# Side-chain substitutions in a nanobody against a type VI secretion system-associated protein

The starting design was a 121-residue nanobody modelled across the strands and adjoining loops of its target, a type VI secretion system-associated protein. All structures and changes in binding came from computation, not experiment.

Target sequence: MKRLILALVIGASFSANAGVEKVGSWITKSETNKMTDQTDFVALNTSPDTYNKAGSTRETTLVLRCSDNKTDVYLSFSDYMGSDSPRITMRLDDGKPVKKTWGGGEGGDAAFAPQPIQFIKELAKHKKVIFGFEPYGTTMQVVEFDLSEIDKVLENLSQACKWK

Starting nanobody: QVQLQESGGGLVQPGGSLRLSCAASGRTISGSDASWFRQAPGKEREFVAVAYGTGGSTFYADSVQGRFTVSRDDAKNTVYLQMNSLKPEDTAVYYCAIRRDMLSISGGYYWGQGTQVTVSA

Predicted complex (target, then binder):
Amino acid sequence: MKRLILALVIGASFSANAGVEKVGSWITKSETNKMTDQTDFVALNTSPDTYNKAGSTRETTLVLRCSDNKTDVYLSFSDYMGSDSPRITMRLDDGKPVKKTWGGGEGGDAAFAPQPIQFIKELAKHKKVIFGFEPYGTTMQVVEFDLSEIDKVLENLSQACKWK
Amino acid sequence: QVQLQESGGGLVQPGGSLRLSCAASGRTISGSDASWFRQAPGKEREFVAVAYGTGGSTFYADSVQGRFTVSRDDAKNTVYLQMNSLKPEDTAVYYCAIRRDMLSISGGYYWGQGTQVTVSA
Repeated sequence: MKRLILALVIGASFSANAGVEKVGSWITKSETNKMTDQTDFVALNTSPDTYNKAGSTRETTLVLRCSDNKTDVYLSFSDYMGSDSPRITMRLDDGKPVKKTWGGGEGGDAAFAPQPIQFIKELAKHKKVIFGFEPYGTTMQVVEFDLSEIDKVLENLSQACKWK
Repeated sequence: QVQLQESGGGLVQPGGSLRLSCAASGRTISGSDASWFRQAPGKEREFVAVAYGTGGSTFYADSVQGRFTVSRDDAKNTVYLQMNSLKPEDTAVYYCAIRRDMLSISGGYYWGQGTQVTVSA
């Protein structure tokens, strides 16, 4: 009764404030930069597949981002991948696995797709994507992403970064 | 804004020890992975150790396993690196890094300015 009024309202308010929304398996954030008059946009899809490393549960997130008119698509591994460019295996739906080498991130925990707009448009034709990767000091890990409602995410992303 | 300040570097003889500290301000490190990286002259920045933000666990590069210990004190917003049995090949600038929030548009890490560690006879 008394606790219901305040705690539930505040606690349930994951706020569309600051442009945060849930769209299927995606959590999205949108923000207009008053210095550049550009809309920045990020969409996060965190796989339900996890792995354990040294007693810590590690999550993998597929990120679609528009920042300062630059489109990026990357995997955030939440784990160090090594000093070399990340090697990944990718599978779209039930298709054939394909080996790829993507660009590394500044802390060695991300892999950036080389042609992000082309890649996003390819993802939009599919229901799921599976990635295989080998974090530093571990064996191959495999994670799946549900691409449901990516069309809605892509609409916002392409508007933010002004491409079709 | 978010700042990371390393301290505790210096000159030490082989076999010696140093304790690095990284004080964070502008946000809590709680829940974020806190890492140490190093860069020797003419080399790319390389991973040293991580104190994971959840579960209390740590992980180390092979080159430092058993000699270095990373720890964190979230109440003091500080990360530490205890370096024992130091070798000349440990000579580098050491950087503290804290992973940014996943919803941050910029992504990536916050980086400190670095502290020099020199291991010389």

With each chain numbered sequentially, the binder's CDR3 laid Met102, Leu103 and Ile105 on the target's strands, while its Arg99 and Tyr109 engaged target Asp109. Binder Asp33 in CDR1 and Tyr52 in CDR2 converged on target Arg58, and framework aromatics rested against the target's loops.

## 1. Position 52

The first mutant carried threonine in place of Tyr52, which had lain against target Ser56 and Arg58 and hydrogen-bonded to Asp79. It ranked far worse than the starting design. Threonine only grazed target Arg58, and binder Asp33 lost its salt bridge to that residue, suggesting that the large ring helped organize this patch.

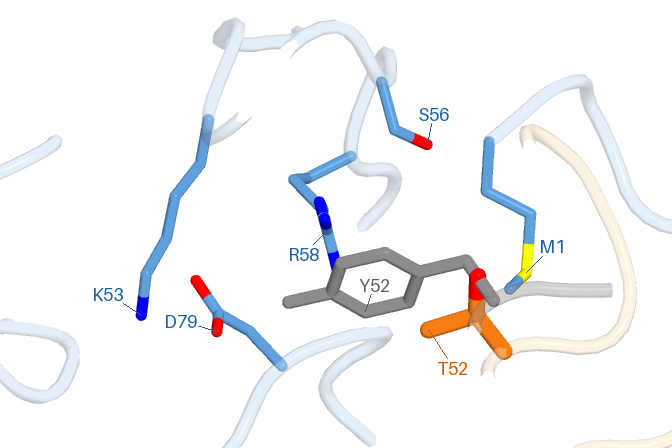
Threonine (orange) in place of Tyr52 (gray), with target Ser56, Arg58 and Asp79 (blue). Here and below, any dashes link polar atoms that lie close in one sampled model; a bond that most other predictions lack is treated as absent in the text.

## 2. Positions 52, 57, 59 and 107

Tryptophan was put in place of Tyr52, aspartate in place of Phe59, and leucine in place of both Ser57 and Gly107. Phe59 had touched target Lys53 and Tyr136, and Ser57 the backbone of target Ala54. The combination ranked lower than the start. Asp59 paired with target Lys53 but approached the like-charged target Asp79, a possible penalty that could not be separated from the other substitutions.

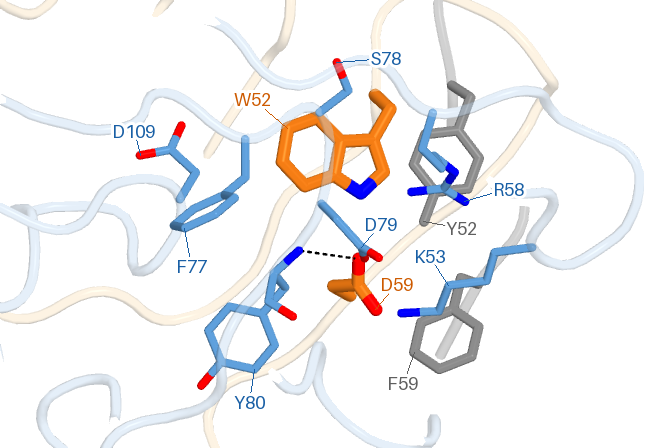
Tryptophan and aspartate in place of Tyr52 and Phe59, with target Lys53, Asp79 and Tyr80.

## 3. Positions 103 and 109

This mutant had valine in place of Leu103, which had contacted target Lys29 and Leu44, and aspartate in place of Tyr109, which had covered target Glu106, Gly107 and Asp109. It ranked far below the start. Valine scarcely reached the strands, and the new carboxylate faced target Asp109, so lost packing and repulsion probably combined.

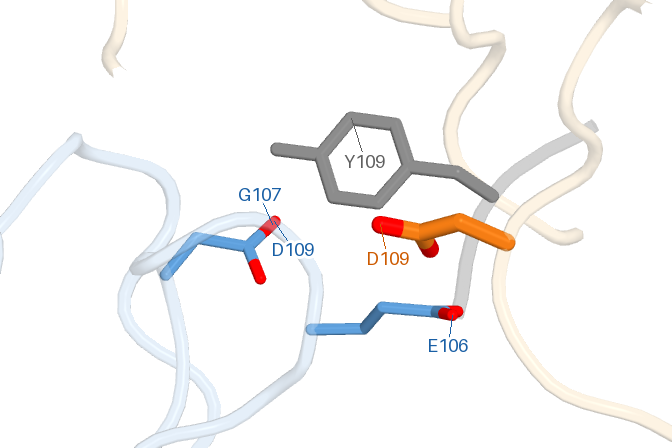
Aspartate in place of Tyr109, with target Glu106, Gly107 and Asp109.

## 4. Position 105

Phenylalanine was tried in place of Ile105, which had rested on target Asp40, Phe41, Val42 and Ser67. The mutant ranked better and became the current lead. The ring extended onto target Lys29, Ser30 and Glu31, and the backbone hydrogen bond moved from target Arg65 to Ser67. Broader coverage of the strands was the likely benefit.

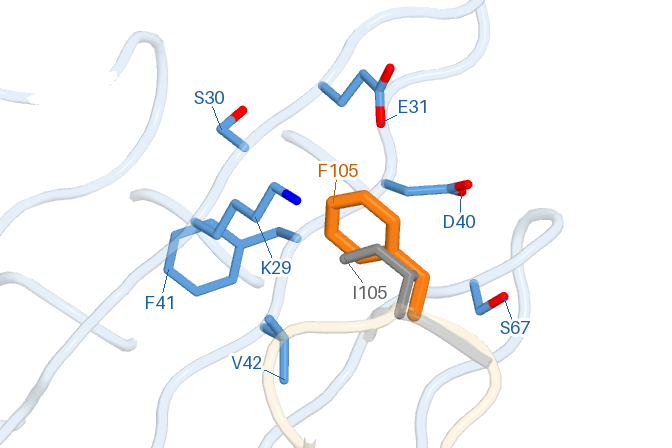
Phenylalanine in place of Ile105, with target Lys29, Glu31 and Val42.

## 5. Positions 57, 58, 99 and 109

Tryptophan in place of Ser57 and isoleucine in place of Thr58, both beside target Ala54, accompanied asparagine in place of both Arg99 and Tyr109, the partners of target Asp109. The result ranked far worse than the current lead. No reliable binding arrangement emerged, so contacts could not explain the decline.

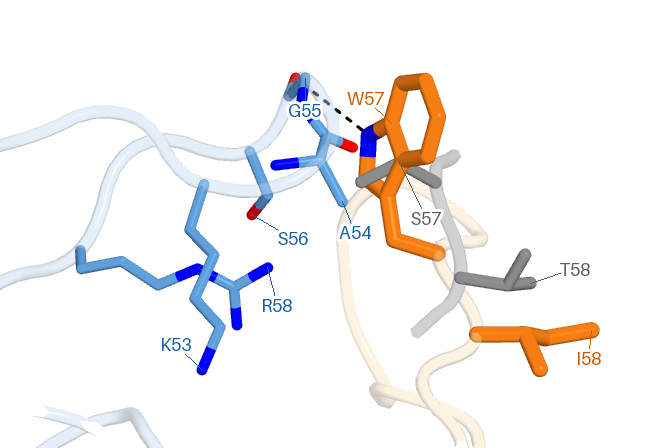
Tryptophan and isoleucine in place of Ser57 and Thr58, with target Ala54 and Ser56.

## 6. Positions 54 and 99

Aspartate in place of Thr54, which had brushed target Ser56, was paired with lysine in place of Arg99, which had bonded to target Ser76, Ser78 and Asp109. This pair ranked higher and was carried forward. Asp54 formed a salt bridge with target Arg58 and hydrogen bonds to target Ser56 and the Thr57 backbone, while Lys99 preserved the bridge to target Asp109. The added polar contacts offered a plausible explanation, although neither substitution was tested alone.

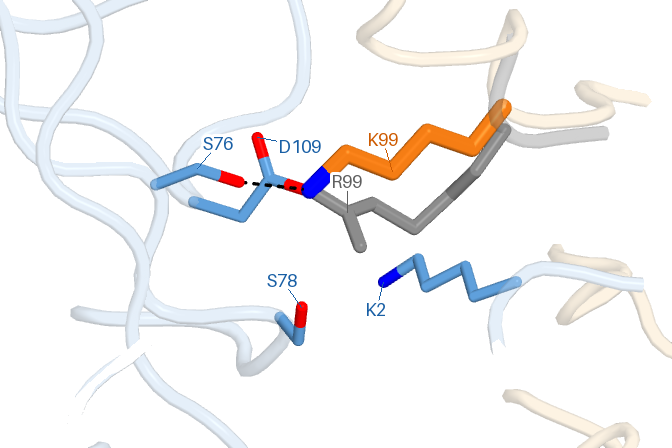
Lysine in place of Arg99, with target Ser76, Ser78 and Asp109.

## 7. Position 103

With phenylalanine in place of Leu103, the neighbour of target Lys29 and Leu44, the design ranked worse. The ring kept both contacts and added target Ile27, so the contacts alone did not account for the result.

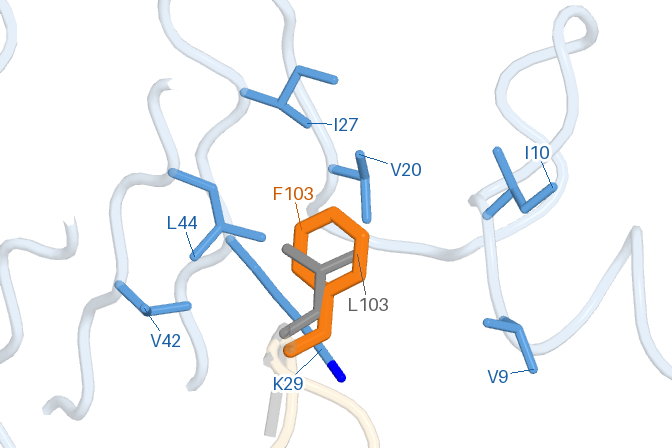
Phenylalanine in place of Leu103, with target Ile27, Lys29 and Leu44.

## 8. Positions 52, 57, 107 and 108

Histidine stood in place of Tyr52, arginine in place of Ser57, leucine in place of Gly107 and asparagine in place of Gly108. The first two positions had engaged target Ala54, Ser56 and Arg58, whereas the glycines had made little contact. The mutant ranked far lower. His52 only skimmed the target, and binder Asp33 and Asp54 lost interactions, perhaps reflecting disruption around target Arg58.

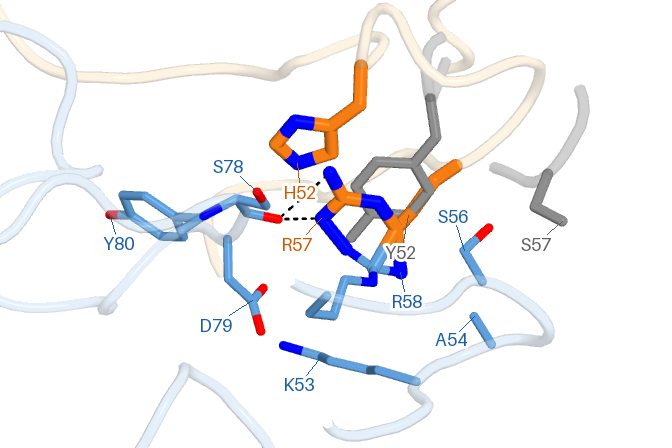
Arginine and histidine in place of Ser57 and Tyr52, with target Ser56 and Arg58.

## 9. Position 99

Aspartate was introduced in place of Lys99, which had bonded to target Ser76 and Asp109. The charge reversal ranked worse than the current lead. Both bonds disappeared, and the new acid sat near target Asp109, presumably turning attraction into repulsion.

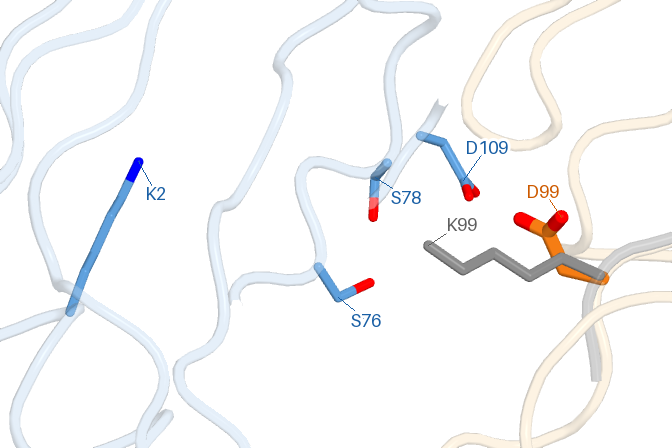
Aspartate in place of Lys99, with target Ser76 and Asp109.

## 10. Position 31

Threonine in place of Gly31, a CDR1 residue without lasting target contact, left the ranking essentially unchanged and was not retained. Threonine found no steady partner either, consistent with a position outside the interface.

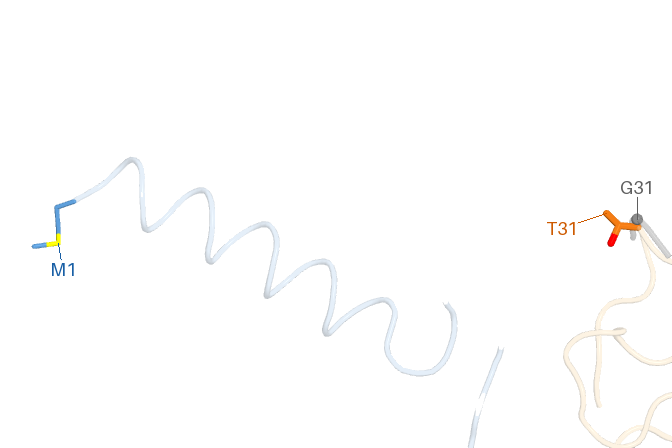
Threonine in place of Gly31, with target Met1.

## 11. Positions 56, 106, 107 and 109

This mutant combined aspartate in place of Gly56, glutamate in place of Ser106, proline in place of Gly107 and tryptophan in place of Tyr109. In the binder, Gly56 had lacked a partner, Ser106 had made a backbone hydrogen bond to target Arg65, Gly107 had grazed target Arg65 and Tyr74, and Tyr109 had covered the target's Asp109 loop. The set ranked better and became the current lead.

Pro107 now sat against target Arg65 and Tyr74, and Trp109 maintained packing and hydrogen bonding with target Asp109. Binder Asp56 and Glu106 made little or no contact. Proline may also have stiffened CDR3, but no single substitution could be credited.

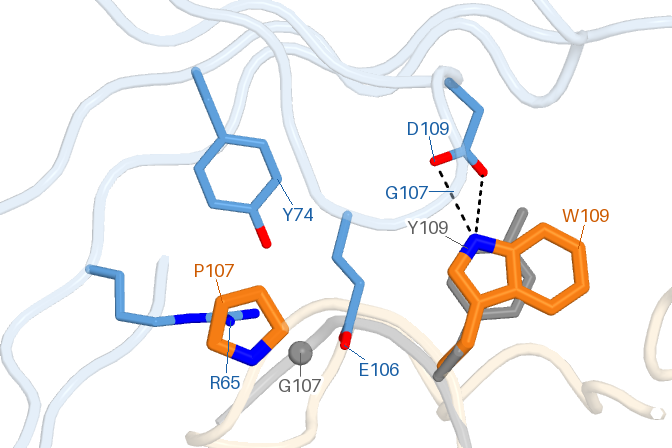
Tryptophan and proline in place of Tyr109 and Gly107, with target Arg65, Tyr74 and Asp109.

## 12. Position 103

Valine in place of Leu103, which still touched target Lys29 and Leu44, was now examined alone. It ranked lower than the current lead. Only a glancing contact with target Lys29 remained, suggesting that valine was too short. Since phenylalanine had also fared worse, the site appeared to favor leucine's particular size and shape.

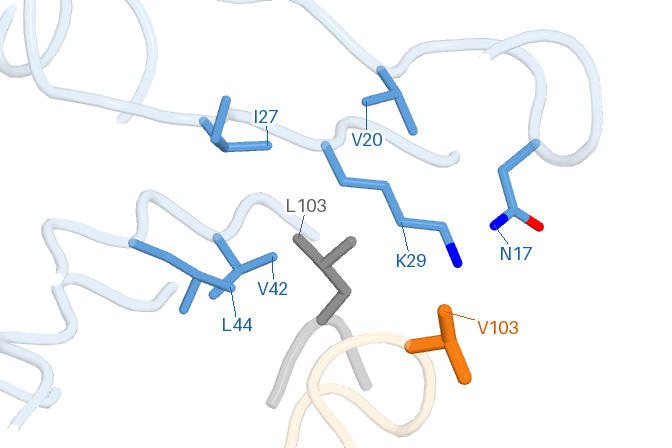
Valine in place of Leu103, with target Lys29 and Leu44.

## 13. Position 57

Tyrosine was put in place of Ser57, which had hydrogen-bonded to the backbone of target Ala54 and Gly55. The mutant ranked about level, and serine stayed. Tyrosine lost those bonds but still lay against target Gly55 and Ser56, where its larger surface may have compensated.

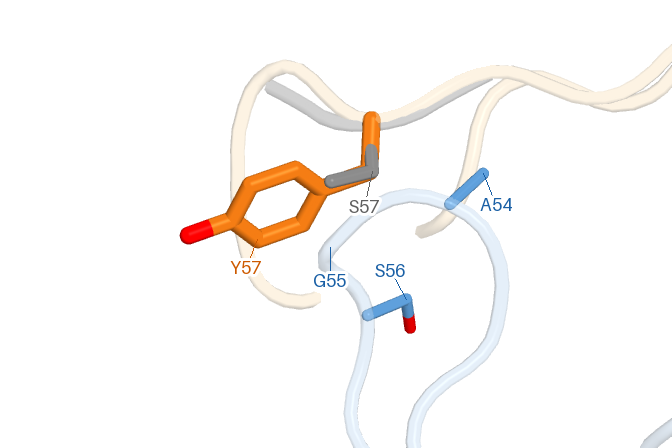
Tyrosine in place of Ser57, with target Ala54, Gly55 and Ser56.

## 14. Positions 52 and 59

Serine in place of Tyr52 and aspartate in place of Phe59 altered side chains that together had contacted target Lys53, Ser56, Arg58 and Tyr136. The design ranked far worse, and the nanobody shifted on the target. Ser52 had no stable contact, while Asp59 bridged to target Lys53 and Arg58 but lay near Asp79. The new salt bridges apparently could not replace aromatic packing.

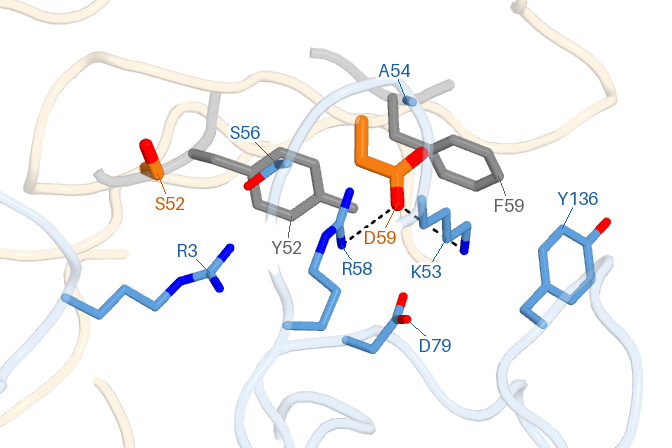
Aspartate and serine in place of Phe59 and Tyr52, with target Lys53, Arg58 and Asp79.

## 15. Positions 33, 57, 59 and 104

Proline was set in place of Asp33, threonine in place of Ser57, valine in place of Phe59 and isoleucine in place of Ser104. Their respective target partners had included Arg58, Ala54, Lys53 and Arg65. This mutant ranked far lower. Pro33 and Ile104 held no steady contacts, Thr57 turned to target Arg58, and Val59 touched target Tyr80 and Tyr136 but not Lys53. Several losses probably contributed.

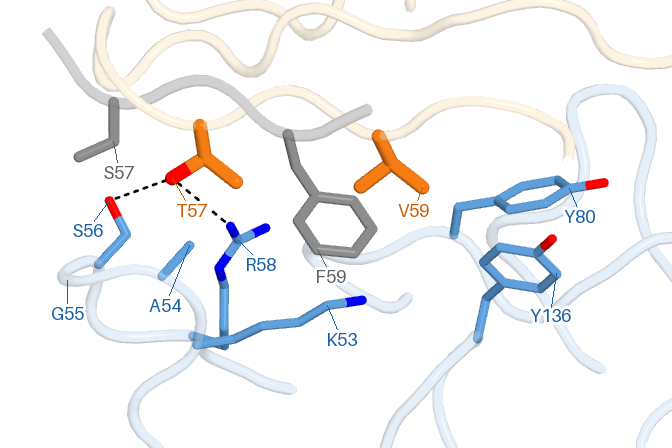
Threonine and valine in place of Ser57 and Phe59, with target Arg58, Tyr80 and Tyr136.

## 16. Position 105

Asparagine in place of Phe105, whose ring had spanned target Lys29 to Glu31 and Asp40 to Val42, ranked worse. The small amide packed only against target Asp40, supporting the inference that broad coverage mattered here.

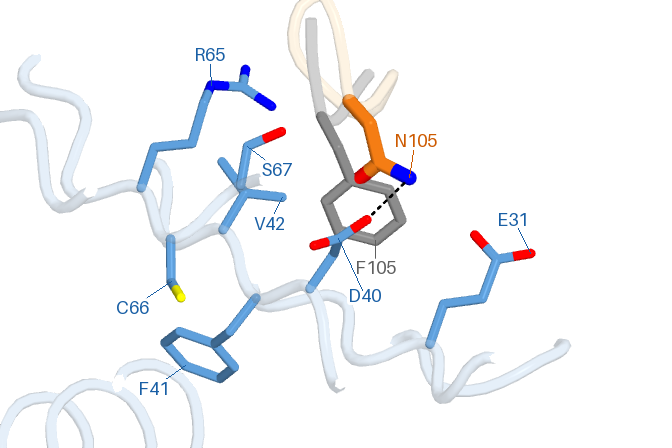
Asparagine in place of Phe105, with target Asp40, Phe41 and Val42.

## 17. Positions 33, 55, 59 and 105

The substitutions were methionine in place of Asp33, lysine in place of Gly55, histidine in place of Phe59 and tyrosine in place of Phe105. Binder Gly55 had been free of steady contacts, while the others had engaged target Arg58, Lys53 and the Val42 patch, respectively. The mutant ranked far below the current lead. His59 kept the old partners, but Met33 could form no salt bridge, and Tyr105 lay loosely near target Leu44 and Thr61. Its hydroxyl may have suited the original patch poorly, although that effect was not isolated.

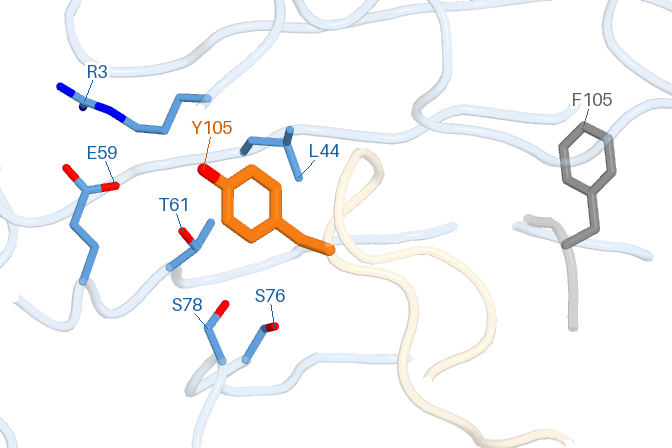
Tyrosine in place of Phe105, the old binder overlaid on the new pose, with target Leu44, Thr61 and Ser76.

## 18. Position 52

Tryptophan was tested alone in place of Tyr52, which had rested on target Lys53, Ser56 and Arg58. It ranked about the same, so tyrosine was kept. The indole preserved those contacts and reached target Ala54, possibly offsetting the polar bonds lost by binder Asp33 and Asp54.

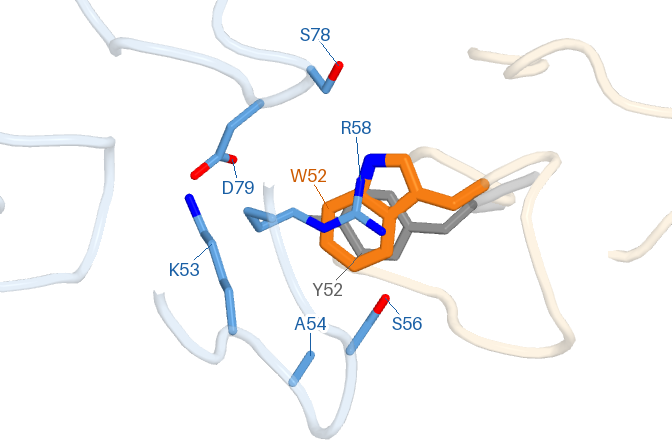
Tryptophan in place of Tyr52, with target Lys53, Ala54, Ser56 and Arg58.

## The resulting design and the target's preferences

Mutant 11 was the best design overall and ranked far better than the start, with a confidently predicted interface. It had accumulated Asp54, Asp56, Lys99, Phe105, Glu106, Pro107 and Trp109.

Final nanobody: QVQLQESGGGLVQPGGSLRLSCAASGRTISGSDASWFRQAPGKEREFVAVAYGDGDSTFYADSVQGRFTVSRDDAKNTVYLQMNSLKPEDTAVYYCAIKRDMLSFEPGWYWGQGTQVTVSA

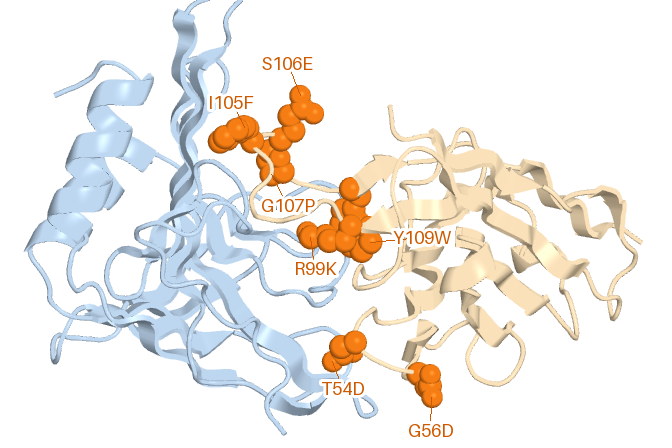
The final complex, with the target pale blue, the binder pale orange and the substituted side chains as orange spheres.

On the target's strands, the predictions favored closely fitted hydrophobic side chains from CDR3: phenylalanine at binder position 105 and leucine at 103, with proline at 107 supported only in combination. Facing target Asp109, they favored a positive charge at binder position 99 and a hydrogen-bonding aromatic at 109. Around target Lys53 and Arg58, the preferred binder had large aromatics at 52 and 59 and aspartates at 33 and 54, although only position 52 was varied alone. Binder positions 31 and 57 each tolerated a larger residue.

The predictions argued against small side chains at binder positions 52 and 105, either valine or phenylalanine at 103, and acidic groups close to target Asp109 or Asp79.